# A nanobody against a cyanobacterial barstar family protein

The target is a barstar family protein from Cyanophyceae.

Target sequence: MVSVEIELAKINDWESFHECFAIAMGFPKFYGKNMNAWEDCMLDISRPTTQGMTKVAVPQGEDLVLILSDASEFLEQHMEIFTALLNSTANVNRAKISIPGASKILLLLV

Starting nanobody, numbered sequentially along the chain: QVQLVESGGGLVQAGGSLRLSCAASGIVFLIFSLAWYRQDPGKQRALVARIALRGLTEYDDSVKGRFTISRDNAKNTVHLQMNSLKPEDTAVYYCNAQMLGTTDEYWGQGTQVTVSS

Folding the sequences together gives this model.
Amino acid sequence: MVSVEIELAKINDWESFHECFAIAMGFPKFYGKNMNAWEDCMLDISRPTTQGMTKVAVPQGEDLVLILSDASEFLEQHMEIFTALLNSTANVNRAKISIPGASKILLLLV
Amino acid sequence: QVQLVESGGGLVQAGGSLRLSCAASGIVFLIFSLAWYRQDPGKQRALVARIALRGLTEYDDSVKGRFTISRDNAKNTVHLQMNSLKPEDTAVYYCNAQMLGTTDEYWGQGTQVTVSS
């Protein structure tokens, strides 16, 4: 199991959302800073780092845990962004549901 | 049986355009990252363009602004629009499909692109 902490307190708009995730996950230089690009990067996390889009890699059969700190405050202040994160996480997991051993994204709210 | 079939290659004058197409059978592109590679004589295949499932694209610097990769999941195809072609673009171009989250991949047989000066 691989974990990555996301400090939601540092996110106050869409630009900081994309920057925070790009740094934490090691998204590629060509990252387009939109939720389709976010999903594409997160869909590819099981690939070996030499072939994948992200520096963070999750072995097949293991999951990624995103530790979302200050989640209650973030929900109150940035409901739109939080909802988009949840929806995109669900989209990524659903796209991989039929692939045996595919890494899923688990959200841990703290 | 998986098959990737390229088409659209050929001979074109410098400054011209070509549109490469790749059609798949035996797999459905919906769970694949798609790419075009080129191979020069005596060299390894090099990435030209890649398009991920949701549309994120990557281009080699030498083709950026001139080439456009696109995918049509409903038709199970991927395309490379090649504009402002230069003699340096002459190579065999290969279609590549890599399964989401794995190292499993498939290759086409290649299509020759020749750009005359």
């Amino acid at each position: 199991m691989v974990s990555v902490e996301i400090e939601l307190a540092k996110i106050n708009d869409w630009e900081s959302f994309h920057e925070c995730f790009a740094i934490a996950m090691g998204f590629p230089k060509f990252y387009g800073k939109n939720m389709n690009a976010w999903e594409d990067c997160m869909l590819d996390i099981s690939r070996p780092t030499t072939q994948g889009m992200t520096k963070v890699a999750v072995p097949q059969g293991e999951d990624l845990v995103l530790i979302l700190s200050d989640a209650s405050e973030f929900l109150e202040q940035h409901m739109e962004i939080f909802t988009a994160l949840l929806n995109s996480t669900a989209n990524v997991n659903r796209a991989k549901i039929s692939i045996p051993g595919a890494s899923k994204i688990l959200l841990l709210l703290v | 049986q998986v098959q990737l079939v390229e088409s659209g290659g050929g001979l074109v004058q410098a400054g011209g355009s070509l549109r490469l197409s790749c059609a798949a059978s035996g797999i459905v592109f919906l769970i694949f990252s798609l790419a075009w590679y080129r191979q020069d004589p005596g060299k390894q295949r090099a990435l030209v363009a890649r398009i991920a499932l949701r549309g994120l694209t990557e281009y080699d610097d030498s083709v950026k602004g001139r080439f456009t990769i696109s995918r049509d999941n409903a038709k199970n195809t991927v395309h490379l629009q090649m504009n402002s072609l230069k003699p340096e673009d002459t190579a065999v171009y290969y279609c590549n499909a890599q399964m989401l989250g794995t190292t499993d991949e498939y290759w086409g047989q290649g299509t020759q692109v020749t750009v005359s000066s």

Every structure and outcome here is a computed prediction, and none has been measured in the lab.

## CDR2 and the helix around target D40

The first candidate is L56Y. In CDR2, the binder's L56 packs against target F30, D40 and M53, and makes a backbone hydrogen bond to D40. What L56Y does, basically, is sharply reduce predicted binding. The variant has no reliable pose, so there are no new contacts to inspect. One plausible reading is that this partly greasy patch suits a compact, branched leucine and cannot take a large ring with a polar tip.

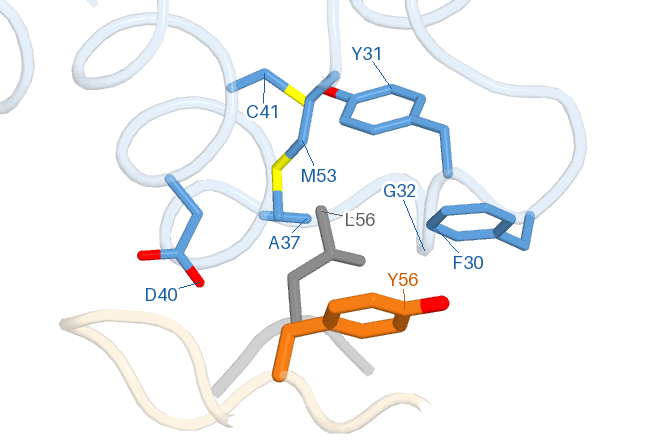
L56Y near target F30, D40 and M53, with the old side chain in gray, the new one in orange and target residues in blue. Dashes in these pictures mark polar contacts in a single prediction; the text follows the consensus of the predictions, so the two can differ.

Next is R54N, in the same loop. The binder's R54 lies against target N36 and D40, forms a salt bridge with E39 and has a backbone hydrogen bond to D40. If R54N is applied to the binder, predicted binding falls steeply. Again, the complex cannot be placed with confidence. Asparagine is short and neutral, so it probably cannot replace an arginine's reach and positive charge along this acidic helix.

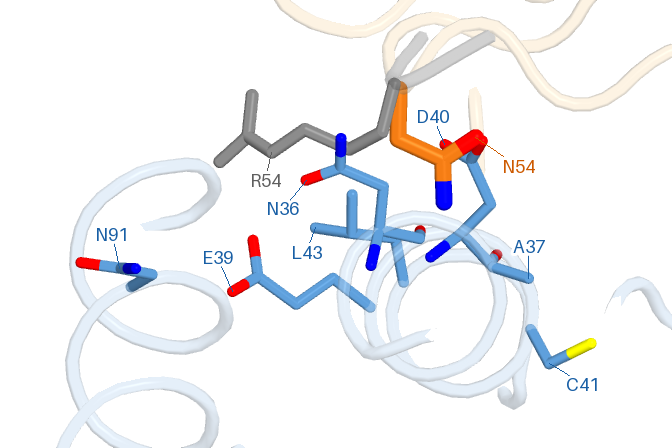
R54N overlaid on the parent's pose, near target N36, E39 and D40.

## CDR2 and CDR3 on either side of the helix

T57Q+G101E changes both loops. The binder's T57 only grazes target F30, while G101, in CDR3, makes glancing contact with target L43, D44, S46, R47 and Q60. Basically, T57Q+G101E pushes predicted binding far upward, and this candidate becomes the parent sequence.

Q57 still just brushes F30. E101 packs against target L43, S46, K96 and A102, forms a salt bridge with K96, and makes hydrogen bonds involving D44, I45, S46, Q60 and S103. It also brings a negative charge close to the negative D44. Having a side chain at 101 may help fill space that glycine leaves empty, but the substitutions arrive together and neither can take the credit alone.

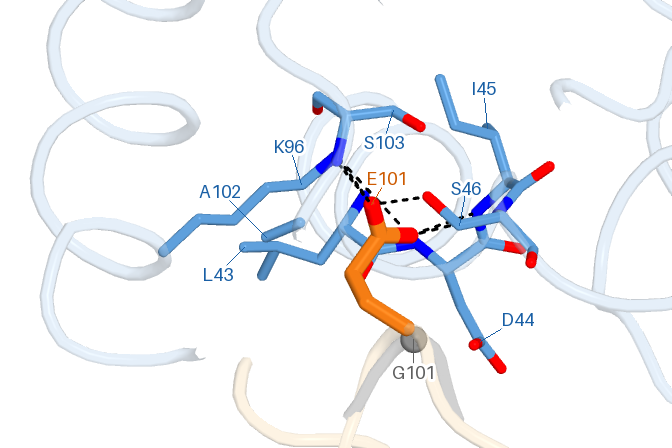
G101E among target L43, D44, S46, K96 and A102.

L53Y+E58M returns to CDR2. The binder's L53 packs against target L43 and has a backbone hydrogen bond to D40, while E58 rests on F30. What the pair does is reduce predicted binding.

Y53 keeps the leucine's contacts and adds a hydrogen bond to target Q51, and M58 still rests on F30. The neighbors shift, though: binder Q98 loses target R47, and binder I31 leaves target I99 as binder L100 picks it up. New hydrogen bonds also form from binder S33 and Q98 to target Q51 and T50, respectively. The rearrangement may cost more than it returns, though either substitution could be responsible.

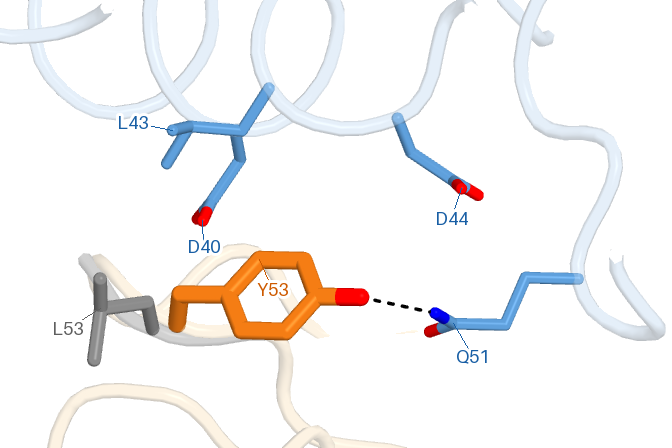
L53Y beside target D40, L43, D44 and Q51.

E58P changes only the binder glutamate that leans on target F30. With it applied, binding is expected to go down. P58 still touches F30, so the contacts don't explain the loss. Proline restricts the backbone and lacks an amide hydrogen, which could disturb the strand leading out of CDR2.

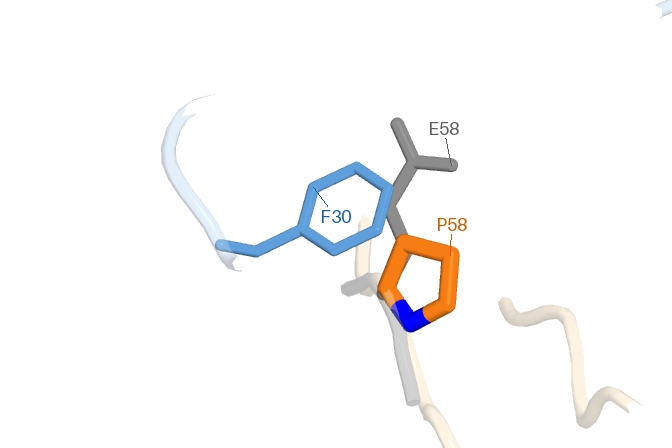
E58P next to target F30.

## CDR3 and the loop around target R47

In the parent sequence, the binder's Q98 packs against target R47 and hydrogen bonds to it. The next candidate is Q98R. Basically, it pushes predicted binding upward, and it is carried forward.

R98 still lies against R47, despite their like charges. It also forms a salt bridge with target D44 and a hydrogen bond to the backbone of Q51, while binder L100 loses its contact with target L43. Arginine's length and hydrogen bond donors probably let it reach partners that glutamine misses, enough to offset the repulsion.

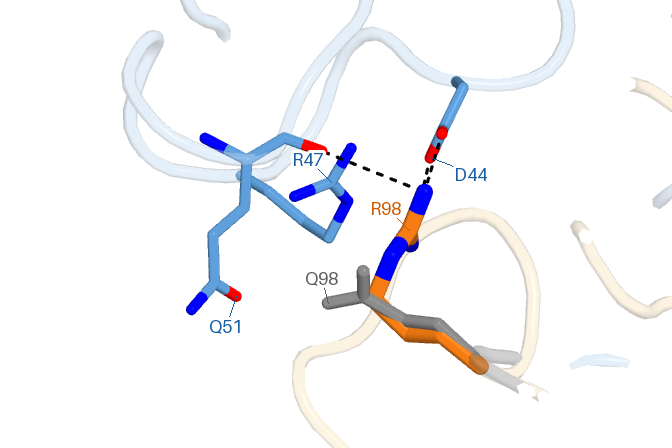
Q98R with target D44, R47 and Q51.

E58D+E101G shortens the binder side chain on target F30 and removes the one that touches target L43, D44, S46, K96 and A102. What this does, basically, is lower predicted binding.

D58 stays on F30, while G101 retains only backbone hydrogen bonds to target D44 and Q60. The lost packing at 101 is a plausible cause, although the shorter acid at 58 may contribute too.

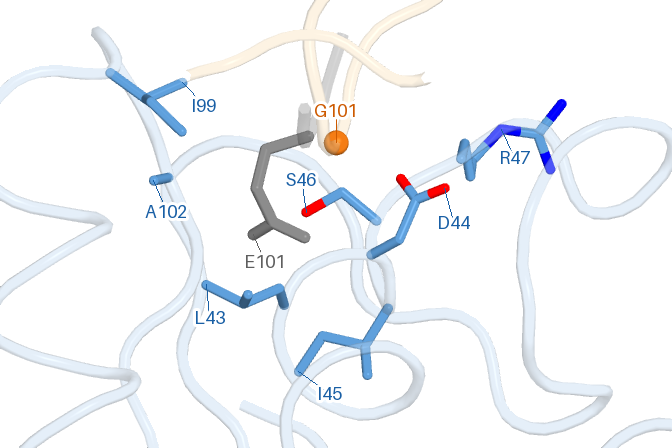
E101G near target L43, D44, S46 and A102.

E101A trims that same binder glutamate to a methyl group, giving up its salt bridge to target K96 and its side chain hydrogen bonds around S46. If E101A is applied, predicted binding goes up, and the candidate becomes the new parent sequence.

A101 simply packs against target I99. In CDR1, binder L30 takes over from I31 on target I99, and binder F32 gains contact with target D40 and L43. Binder R98 loses its salt bridge to D44, and L100 also leaves D44. The glutamate's polar network therefore looks dispensable. Removing a negative charge from beside D44 may help, and the small side chain may let the loops settle more comfortably.

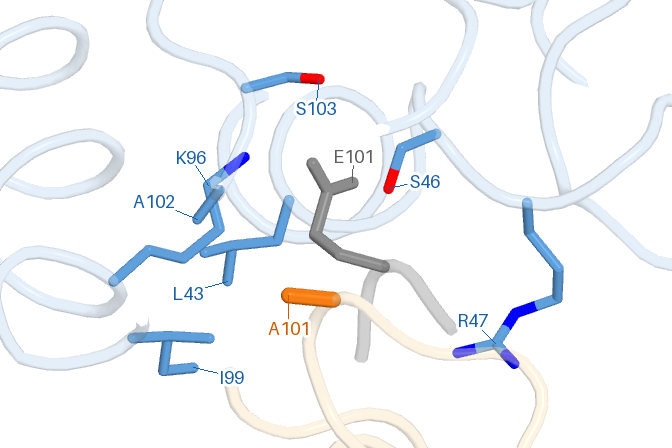
E101A among target L43, S46, K96 and I99.

## The CDR2 turn and CDR1 over target D40

G55H puts a side chain on a binder residue whose contact is a backbone hydrogen bond to target D40. Basically, G55H pushes predicted binding far downward.

H55 keeps that bond and adds packing on target N36. Binder A101 gains target A102, but the neighboring binder L56 loses its contact with target A37. Glycine can adopt backbone angles that strain other residues, so the turn may depend on it to seat CDR2 properly.

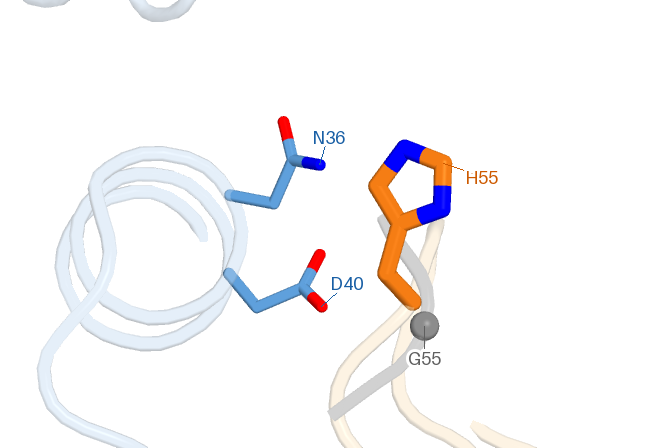
G55H beside target N36 and D40.

F32W+G55L pairs another change at that glycine with one in CDR1, where the binder's F32 sits against target D40, L43, D44 and M53. What the two do together is reduce predicted binding.

W32 keeps L43, D44 and M53, and trades packing on D40 for a hydrogen bond to its backbone. L55 retains the backbone bond to D40. In CDR3, binder L100 loses target K96 while A101 gains target A102. Losing the glycine could account for the decline, so this candidate says little about tryptophan alone.

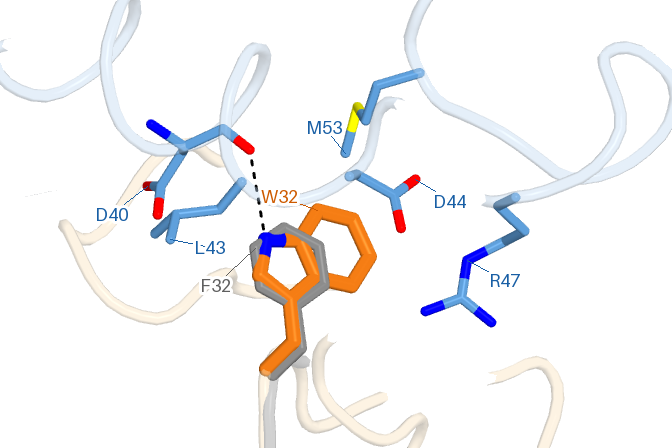
F32W against target D40, L43, D44 and M53.

F32K swaps the same binder ring, with its acidic and hydrophobic neighbors, for a flexible positive chain. If it is applied to the binder, binding is predicted to go down.

K32 forms a salt bridge with target D44, hydrogen bonds to the backbone of D40 and still touches L43, but no longer packs against D40 or M53. Binder L30 and R98 lose their packing on target I99 and R47, respectively, and binder L100 shifts from target K96 to A95. A broad ring appears to be worth more here than a matching charge.

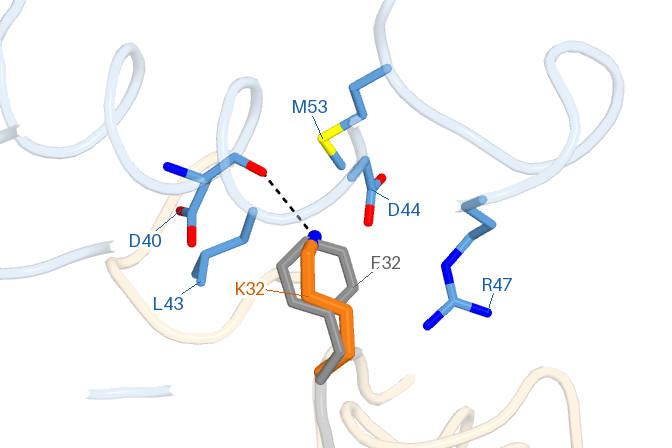
F32K near target D40, L43, D44 and M53.

F32Y adds a hydroxyl to the binder ring that covers target D40, L43, D44 and M53. Basically, it moves predicted binding nowhere, and the parent sequence keeps F32.

Y32 preserves all of that packing and adds a hydrogen bond to the backbone of D40. The ring probably does the useful work, while the new bond may only repay the cost of taking the hydroxyl out of water.

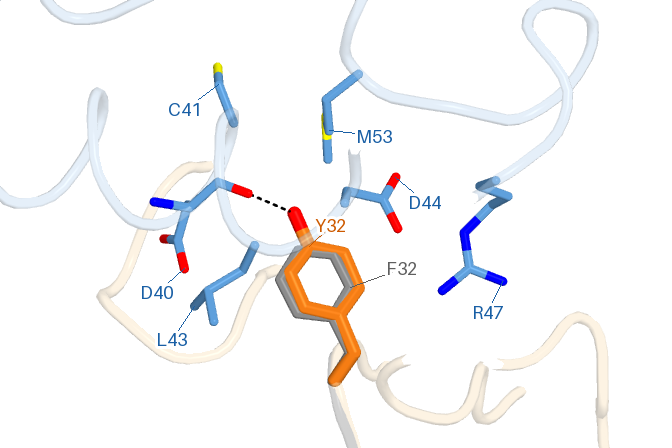
F32Y with target D40, L43, D44 and M53.

G55I places a branched side chain in the CDR2 turn, at the binder glycine bonded to target D40. What G55I does is cut predicted binding sharply.

I55 holds the backbone bond and packs against target N36 and A37, while binder L56 again loses A37. Farther away, binder R98 regains its salt bridge to target D44, but both R98 and binder M99 lose contacts with target R47. As with histidine, a side chain here seems to unsettle the fit more than its own packing helps.

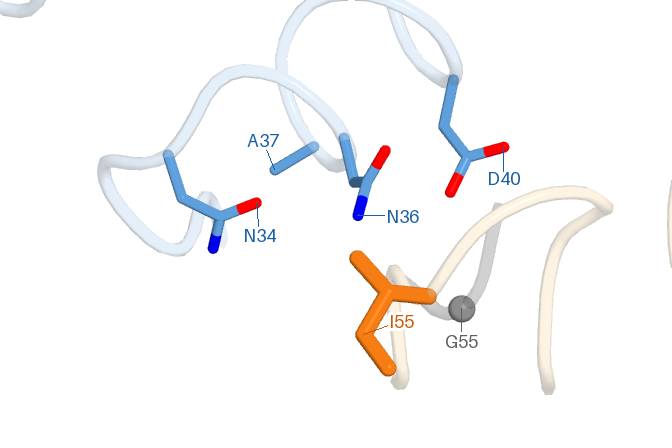
G55I beside target N36, A37 and D40.

## CDR3 at target L43 and I99

L100H+A101L changes adjacent binder residues. L100 packs against target L43, K96 and I99, and A101 touches I99. If both substitutions are applied, predicted binding drops a long way.

H100 keeps L43 and hydrogen bonds to target D44, while L101 now covers K96 and I99. Several supporting contacts disappear: binder L30 with target I99, binder F32 with target D40, and binder R98 with the backbone of target Q51. A polar ring at 100 may suit this hydrophobic patch poorly, or the bulk at 101 may displace the loops. The candidate cannot separate the two.

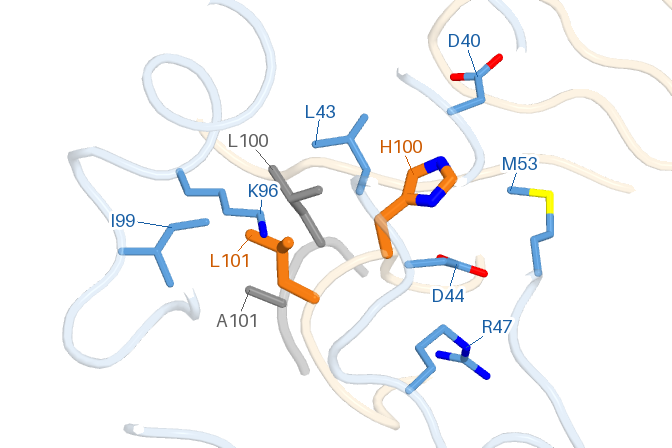
L100H+A101L near target L43, D44, K96 and I99.

## The target loops around F30 and R47

By now the binder's L56 nestles among target F30, Y31, A37, D40 and M53, with its backbone still bonded to D40. The candidate here is L56K. Basically, it pushes predicted binding steeply downward.

No dependable pose emerges. Lysine might look like a partner for D40, but its charge would have to sit among largely nonpolar neighbors. Taken with the tyrosine result, this suggests that the site wants both leucine's shape and its hydrophobicity.

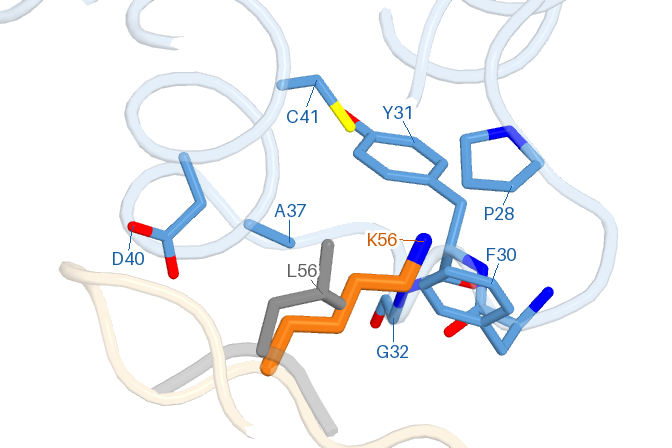
L56K overlaid on the parent's pose, among target F30, Y31, A37 and D40.

T102A changes a binder residue in CDR3 that makes a backbone hydrogen bond to target R47. What T102A does, basically, is leave predicted binding about as it was, so the parent sequence keeps its threonine. The alanine makes the same bond, which suggests that the backbone matters more here than the side chain.

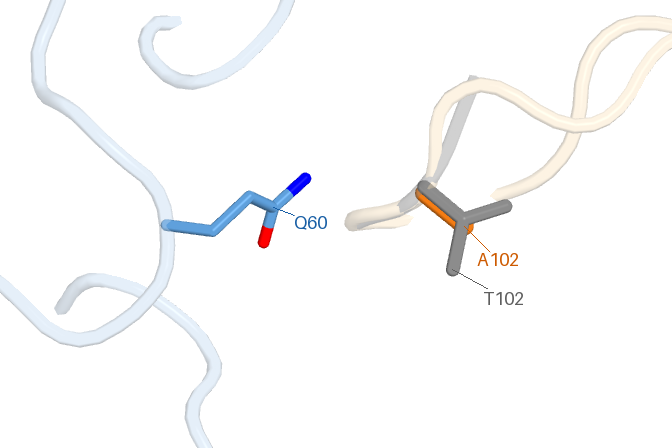
T102A with target Q60 nearby.

## What this target wants from a binder

The best design carries T57Q+Q98R+G101A relative to the start. It has a confidently modelled interface and is predicted to bind far better than the starting nanobody.

Final sequence: QVQLVESGGGLVQAGGSLRLSCAASGIVFLIFSLAWYRQDPGKQRALVARIALRGLQEYDDSVKGRFTISRDNAKNTVHLQMNSLKPEDTAVYYCNARMLATTDEYWGQGTQVTVSS

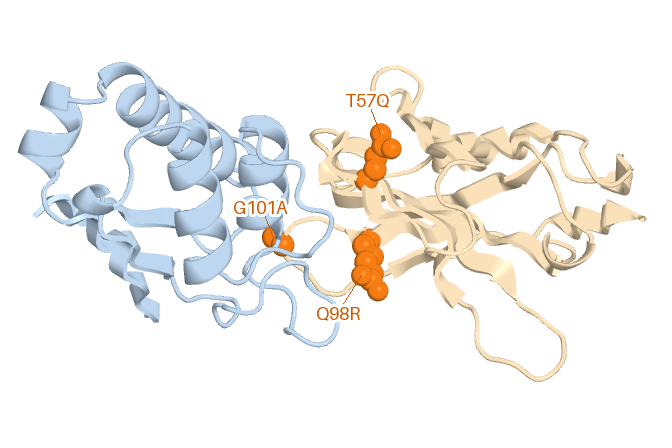
The whole final complex, with the target in pale blue, the binder in pale orange and the side chains that differ from the start as orange spheres.

The predictions favor a CDR2 whose backbone, from 53 to 56, grips target D40. Within it, they favor a long positive side chain at 54 for target E39, glycine at 55, and leucine at 56 against target F30, Y31, A37 and M53. Binder L53 and E58 are best left alone on this evidence, and the contribution of Q57 is never isolated. In CDR1, position 32 does best with a phenylalanine or tyrosine ring across target D40, L43, D44 and M53.

In CDR3, the predictions favor arginine at 98 beside target R47 and Q51. They also favor leucine at 100 with a small alanine at 101, covering the patch around target L43 and I99. Binder position 102 works through its backbone and accepts threonine or alanine.

The changes to avoid are a bulky or charged residue at 56, a short neutral one at 54, a large side chain at 55, proline at 58 and lysine at 32. Extra hydrogen bonds and salt bridges are no guarantee of better predicted binding here, especially when they come at the cost of the packing around them.